Side-chain edits to a nanobody designed against a DUF2520 domain-containing protein

The target was a DUF2520 domain-containing protein from Bacillota, with the sequence: TRVGVQQRPMCIRASAASVVSSNLVLGLINTSVTYLIQCGFTEKMAIEALYPLIEFNIRNIKEKGIIESLTGPVERCDISTIKGHCEVLSDEDRALYMLLSKNVLEIAMLKNINRDYSELEKYLGES

The starting nanobody, numbered sequentially rather than by an antibody scheme, was: QVQLVESGGGLVQAGGSLRLSCAASGSKFSINIMGWYRQAPGKERELVAAITMRLGLAYYADSVKGRFTISRDNAKNTVYLQMNSLKPEDTAVYYCAAKSRSDGPFYWGQGTQVTVSS

Folding the sequences together gives this model.
Amino acid sequence: TRVGVQQRPMCIRASAASVVSSNLVLGLINTSVTYLIQCGFTEKMAIEALYPLIEFNIRNIKEKGIIESLTGPVERCDISTIKGHCEVLSDEDRALYMLLSKNVLEIAMLKNINRDYSELEKYLGES
Amino acid sequence: QVQLVESGGGLVQAGGSLRLSCAASGSKFSINIMGWYRQAPGKERELVAAITMRLGLAYYADSVKGRFTISRDNAKNTVYLQMNSLKPEDTAVYYCAAKSRSDGPFYWGQGTQVTVSS
Repeated sequence: TRVGVQQRPMCIRASAASVVSSNLVLGLINTSVTYLIQCGFTEKMAIEALYPLIEFNIRNIKEKGIIESLTGPVERCDISTIKGHCEVLSDEDRALYMLLSKNVLEIAMLKNINRDYSELEKYLGES
Repeated sequence: QVQLVESGGGLVQAGGSLRLSCAASGSKFSINIMGWYRQAPGKERELVAAITMRLGLAYYADSVKGRFTISRDNAKNTVYLQMNSLKPEDTAVYYCAAKSRSDGPFYWGQGTQVTVSS
């Protein structure tokens, strides 16, 4: 059986968590595919290019947990990269990117408890 | 300026439980992270658990995972450390810590002794 989920059938929070971690992830992947298509990829090429990144992320989460798996520009406090992304995203995609980045920043602050994230905190708080 | 007021330490037998509390006060409403460090005699201070105040995301050192639980009450600017299944190795002075800015220093409480007897 899928023991954990099946053992808690009436918990609305568990149901929401399942959707967030599976179905809503498809929404994020589709957004990524859409931007790659604008860069000249076919859909198939875009999925093939993204697949190793997605697979490594999932494997890392299982092996070492969410905090230690985090990489990328939020984790590195790379403001110029984040600003560059925000300039090319549509208004709706940028709002989602910024909101998720606020959550990711909290993961980063736990991963690197002594790193200076103040500039990024200010930038993401202004959205 | 942040002031931290700790409580809850004491002497307990192995296998027992204690609950530490730390209330933050001062003019800062933007405390980002609170947590607990501990220091045993002759050892460096080590992070035990931390929690982000906005989302409640928690970190635990491997040595305490499954036994300790950190929680927060944002209305009171207070964090709690529930310590279950205590072992003699958990004996240390436990310090509450808080950061209001990621580039700033930790603010520290004065520490509370936890002693676990066998």

All structures and effects on binding were predicted computationally, and none was measured.

The first variant combined R54I and L55F in CDR2 with F106L in CDR3. In the starting binder, Arg54 formed a salt bridge with target Glu106 and a hydrogen bond to target Asn103, Leu55 lay against both of those residues, and Phe106 rested on target Ile113. Our model estimated that these edits greatly diminished binding, so the starting sequence remained the working design. No reliable pose emerged. Losing the charge pair was a plausible cause, although the three edits could not be separated.

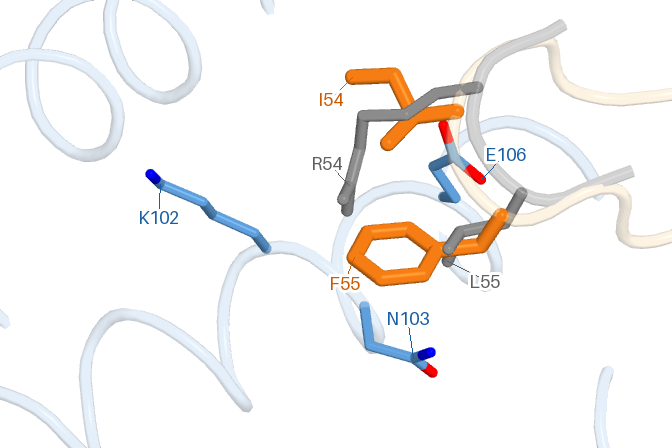
R54I and L55F beside target Lys102, Asn103 and Glu106, with old side chains in gray, new ones in orange and target residues in blue. These views use one predicted model apiece and draw its polar contacts as dashes; only those that persist from model to model count as bonds in the text.

The next variant carried I33V, R54Y and L55I, altering the same CDR2 pair along with Ile33 of CDR1, which touched target Met109. The model predicted a far weaker interface, and the edits were discarded. Again the binder could not be placed with confidence. Neither tyrosine nor isoleucine at position 54 could supply arginine's positive charge, but both variants had also replaced Leu55, which may have mattered as much.

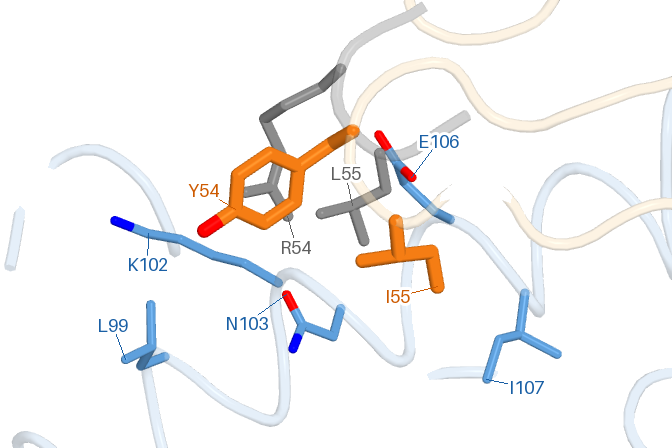
R54Y and L55I near target Lys102, Asn103, Glu106 and Ile107.

The edit I33L was then made alone, at the binder residue that lay against target Met109. This variant looked like a better binder in the prediction and became the working design. Leu33 packed against target Ile113, and binder Lys99 gained a hydrogen bond to the backbone of target Arg115. Leucine is the same size as isoleucine but branches farther from the backbone, a shape that may have fitted this target loop better.

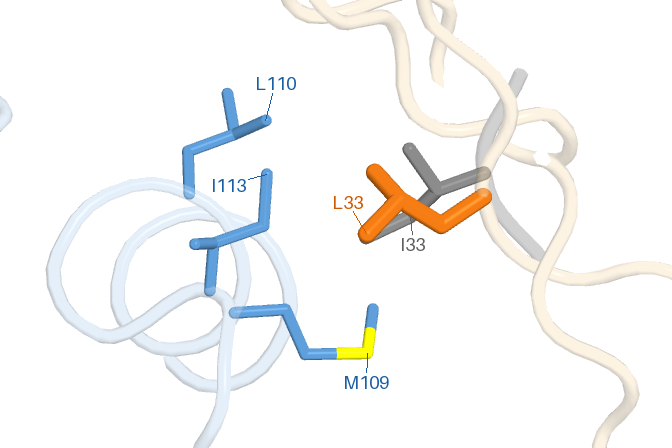
I33L with target Met109, Leu110 and Ile113.

G56R, Y59F and K99R followed together. Binder Gly56 only grazed target Glu106, Tyr59 lay against target Ile67 and Leu110, and Lys99 hydrogen-bonded to the target backbone at Ile113 and Arg115. The edits seemed to leave predicted affinity much lower and were not kept. Arg56 found no stable partner, Phe59 preserved the tyrosine's contacts, and Arg99 retained only the bond to Ile113. Binder Arg101 also lost a salt bridge with target Glu121, while Ser102 gained contacts with target Tyr117 and Ser118. This rearrangement along CDR3 may have been costly, as may the loss of a flexible glycine in CDR2.

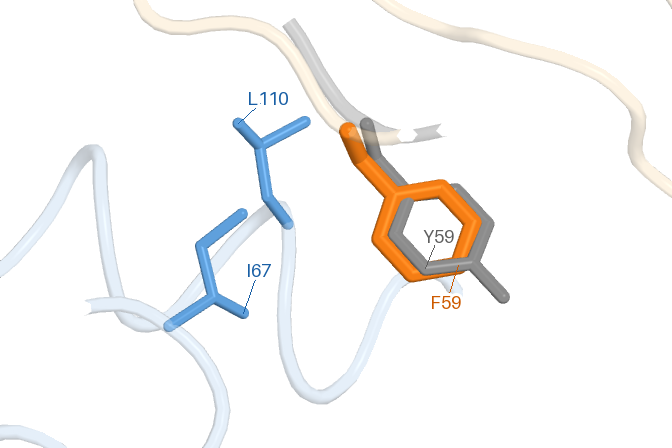
Y59F with target Ile67 and Leu110.

The edit L57P replaced a CDR2 leucine that rested on Glu106 and Ile107 of a target helix. Our model estimated that it diminished binding, and Leu57 was retained. Pro57 touched target Ile107 and Leu110 but no longer Glu106. Binder Arg54 and Lys99 lost hydrogen bonds to the target backbone at Lys102 and Arg115, respectively, and Arg101 stopped packing against target Glu121, although Ser102 again engaged target Tyr117 and Ser118. Proline's short, rigid ring probably altered how the binder sat on the helix.

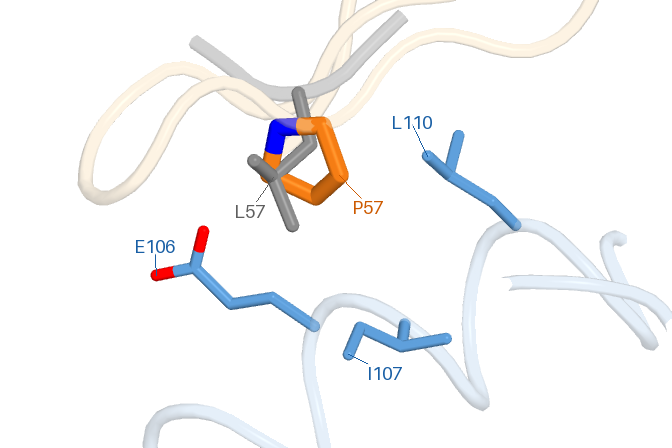
L57P with target Glu106, Ile107 and Leu110.

R101K and S102D were introduced together in CDR3, where Arg101 packed and formed a salt bridge with target Glu121, and Ser102 had no persistent contact. According to the model, the pair strengthened the interface, and both edits joined I33L in the working design. Lys101 still lay against Glu121, without the salt bridge, and Asp102 only brushed target Ser118. These contacts did not explain the gain, and neither edit could be credited alone.

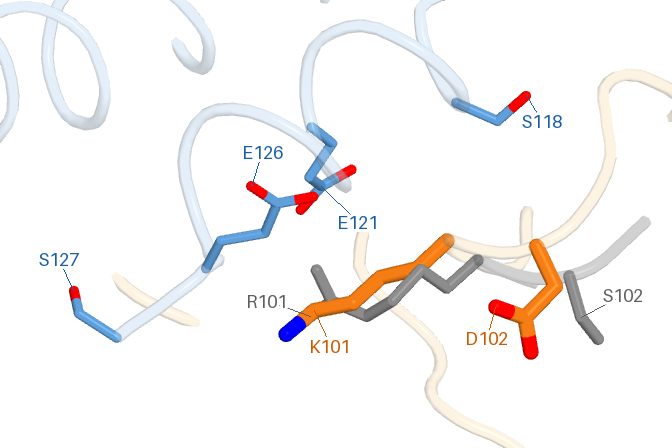
R101K and S102D with target Ser118, Glu121, Glu126 and Ser127.

Another variant combined K28V, F29S and D103T. Lys28 and Phe29 in CDR1 made no lasting contact, and Asp103 in CDR3 lightly touched target Asp116 and Ser118. In the prediction it looked like neither a better nor a worse binder than the working design, which was left unchanged. Val28 and Ser29 likewise found no partner, and Thr103 just reached Ser118, suggesting that all three positions were peripheral.

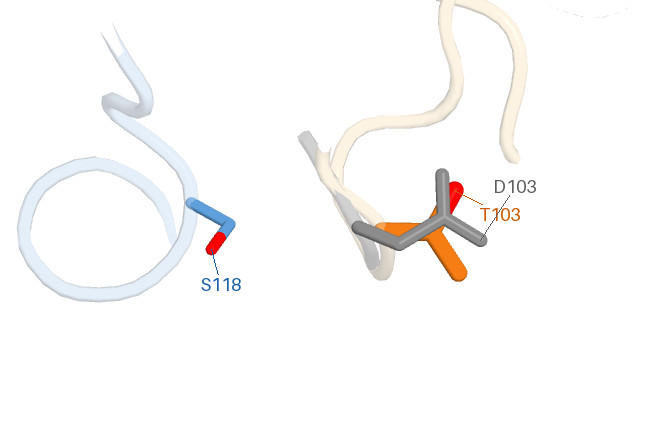
D103T with target Ser118.

The edit A58T enlarged a CDR2 alanine that was in marginal contact with target Ile67 and Leu110. It appeared to leave predicted affinity about where it was and was not adopted. Thr58 touched the same residues just as lightly. Binder Leu33 lost its packing against target Ile113, as did Tyr59 against target Ile67, so those two contacts were apparently dispensable here.

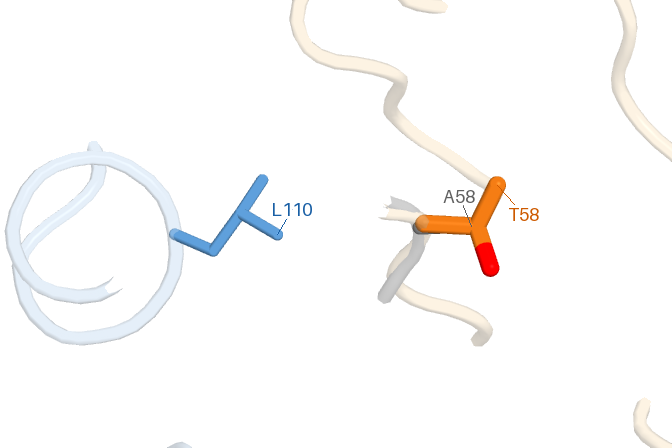
A58T with target Leu110.

L55V was next paired with D102E. Binder Leu55 packed against target Asn103 and Glu106 and made a backbone hydrogen bond to the latter, while Asp102 grazed target Ser118. Our model estimated that the pair reduced binding, and it was set aside. Val55 kept both interactions with Glu106 but lost Asn103, and binder Leu57 shifted from target Glu106 to Leu110, although Arg54 gained a backbone hydrogen bond to Glu106. Because Glu102 remained as marginal as the aspartate, the shorter reach of valine was the likelier cause, though it was not tested alone.

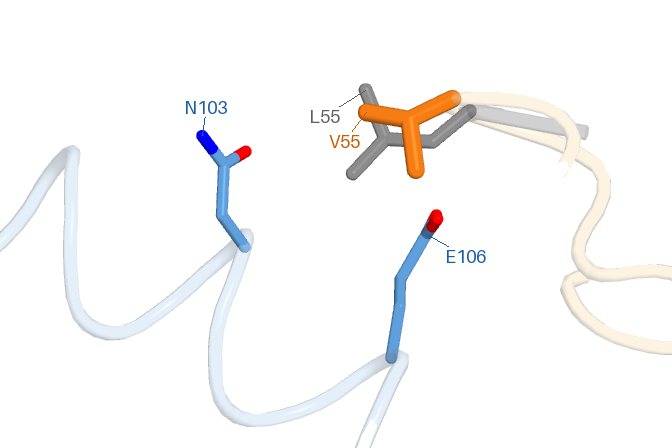
L55V with target Asn103 and Glu106.

K28V was then tried by itself, at a CDR1 lysine with no regular partner on the target. The model indicated an interface of about the same strength, and the working design kept Lys28. Val28 made no stable contact either, consistent with a position outside the binding surface.

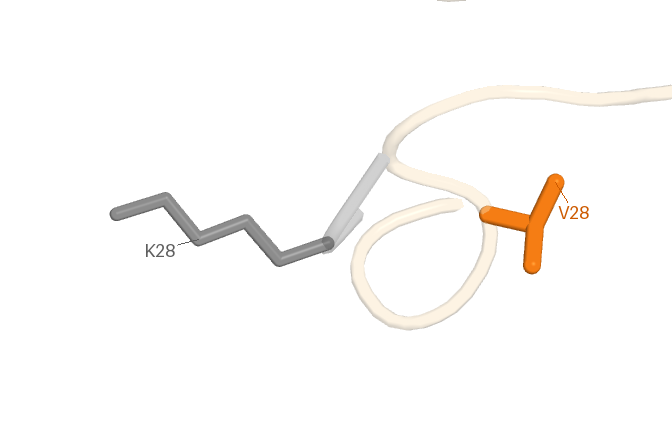
K28V, with the old binder laid onto the new pose and no target residue close enough to be drawn.

L33D, T52R and L55K placed charges at three binder positions. Leu33 had touched target Ile113, Thr52 had hydrogen-bonded to target Glu106 while packing against it and Leu110, and Leu55 had covered target Asn103 and Glu106. The variant looked like a far worse binder in the model and was rejected. It gave no dependable pose from which to read contacts. Although arginine and lysine might seem suited to a nearby glutamate, the cost of burying charge and bulk at closely packed sites probably outweighed any attraction.

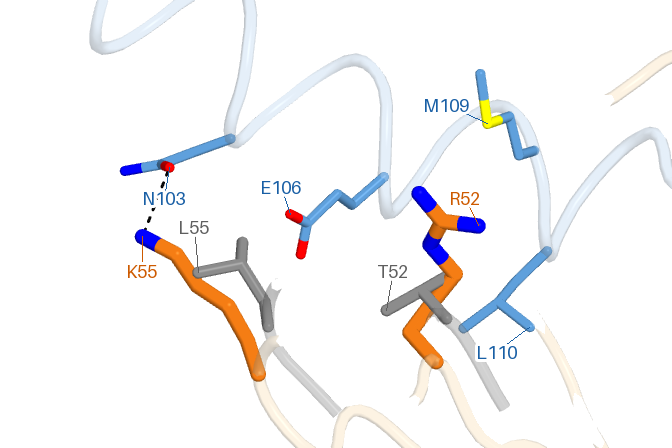
T52R and L55K with target Asn103, Glu106, Met109 and Leu110.

The edit M34V changed a CDR1 methionine that had no sustained contact with the target. Computed affinity seemed to stay roughly where it was, and Met34 was kept. Val34 did not engage the target either. This position usually points into the nanobody core, which presumably tolerated the smaller hydrophobic residue.

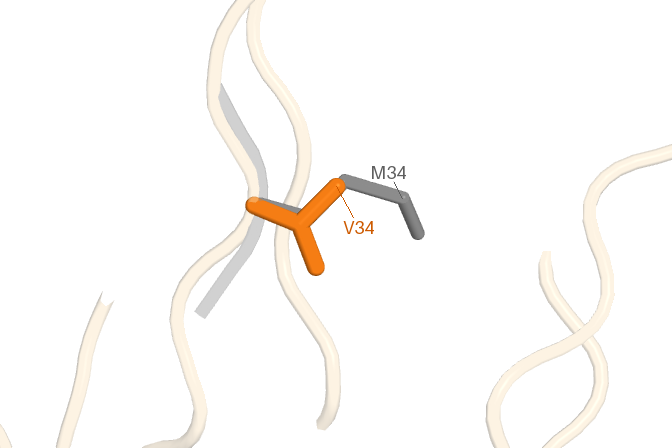
M34V, with no target residue near enough to be drawn.

N32G, L57V and D103T were then combined. Binder Asn32 lay against target Met109 and hydrogen-bonded to target Glu121, Leu57 rested on target Glu106 and Ile107, and Asp103 skimmed target Asp116 and Ser118. Our model estimated that the edits diminished binding, and none was carried forward. Gly32 lost the hydrogen bond and scarcely reached Met109, Val57 packed only against target Leu110, and Thr103 had no stable contact. Since D103T had appeared in a neutral variant, the shortened side chains at 32 and 57 were the more probable causes.

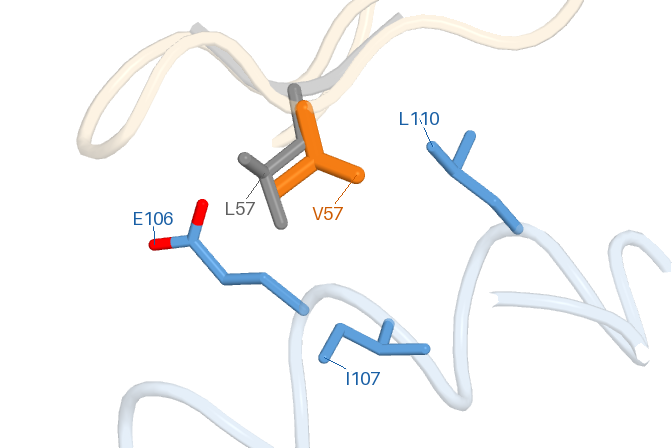
L57V with target Glu106, Ile107 and Leu110.

The edit L57I exchanged that same binder leucine, in contact with target Glu106 and Ile107, for its isomer. The model predicted little change in the strength of the interface, and Leu57 stayed. Ile57 traded target Ile107 for Leu110 but still touched Glu106. The proline and valine variants had both lost that contact, which suggested that reaching Glu106 mattered more than which neighbouring hydrophobic residue was covered.

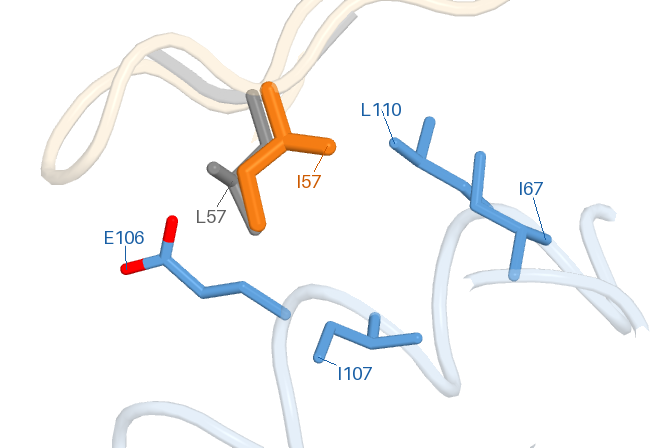
L57I with target Ile67, Glu106, Ile107 and Leu110.

T52K, A58L and K101H were made together. Binder Thr52 hydrogen-bonded to target Glu106 and packed against it and Leu110, Ala58 brushed target Ile67 and Leu110, and Lys101 leaned on target Glu121. As modelled, this variant looked like a much poorer binder than the working design and was dropped. Its position on the target was uncertain. Both variants with a long cationic residue at 52 had now fared this way, hinting that the site had room only for a small side chain, though each carried other edits.

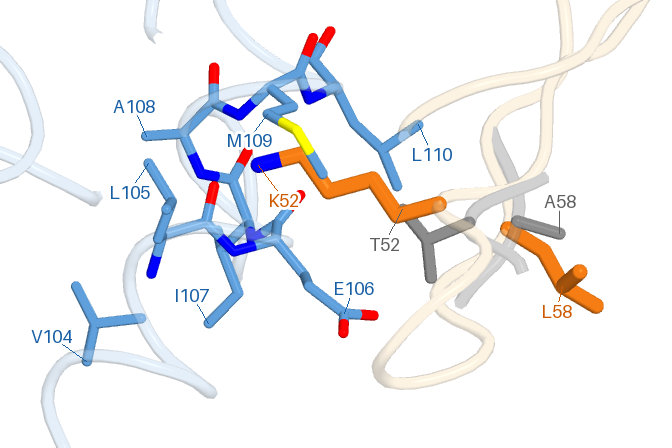
T52K and A58L, with the variant laid onto the earlier design's pose beside target residues Val104 to Leu110.

Y59D, D103T and P105E were also combined. Binder Tyr59 lay against target Ile67 and Leu110, Asp103 lightly touched target Asp116 and Ser118, and Pro105 had no consistent contact. The edits appeared to leave predicted affinity higher, and all three entered the working design. Asp59 and Thr103 kept their predecessors' contacts, and Glu105 made no lasting one. Elsewhere, binder Leu33 added packing against target Met109 and Asp102 gained a backbone hydrogen bond to target Ser118, while Leu57 lost target Ile107. Aspartate is not an obvious partner for two hydrophobic residues, so the gain may have reflected a small adjustment of the whole pose, attributable to no single edit.

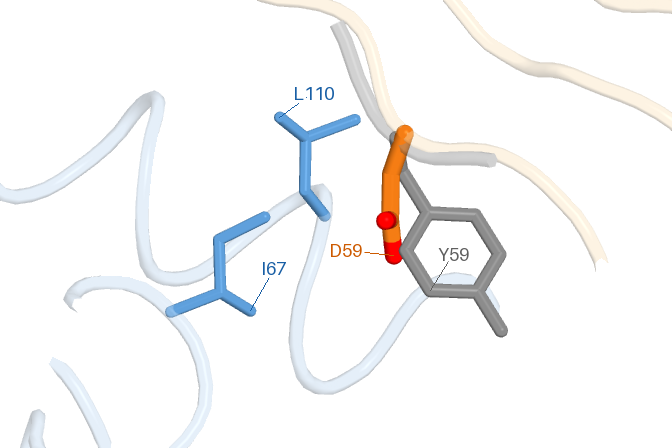
Y59D with target Ile67 and Leu110.

The best design thus carried I33L, Y59D, R101K, S102D, D103T and P105E. It was predicted to bind far better than the starting nanobody, through a confidently modelled interface, and its sequence was: QVQLVESGGGLVQAGGSLRLSCAASGSKFSINLMGWYRQAPGKERELVAAITMRLGLADYADSVKGRFTISRDNAKNTVYLQMNSLKPEDTAVYYCAAKSKDTGEFYWGQGTQVTVSS

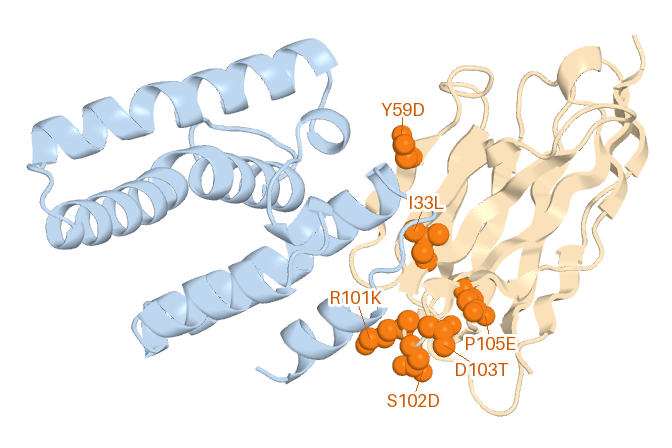
The whole final complex, with the target in pale blue, the binder in pale orange and side chains that differ from the start as orange spheres.

Overall, the predictions favored a binder whose CDR2 gathered around target Glu106. This meant a small hydrogen-bonding threonine at 52, an arginine at 54 to pair with that glutamate and bond to target Lys102 and Asn103, a leucine at 55 long enough to reach Asn103, and leucine or isoleucine at 57. Binder position 59 met target Ile67 and Leu110 without needing an aromatic ring. Leucine was preferred to isoleucine at 33, where it covered target Met109 and joined binder Leu47 and Phe106 around target Ile113. Polar residues completed the interface, with binder Lys99 bonding to the target loop backbone, Asn32 and Lys101 meeting target Glu121, and Asp102 reaching target Ser118.

The edits tried at binder positions 28, 29 and 34 made little difference. The predictions disfavored proline at 57 and, on the evidence of combined edits only, replacing Arg54 or Leu55, shortening residue 32 or 57, placing arginine at 56 and 99, or introducing charge at the packed positions 33 and 52.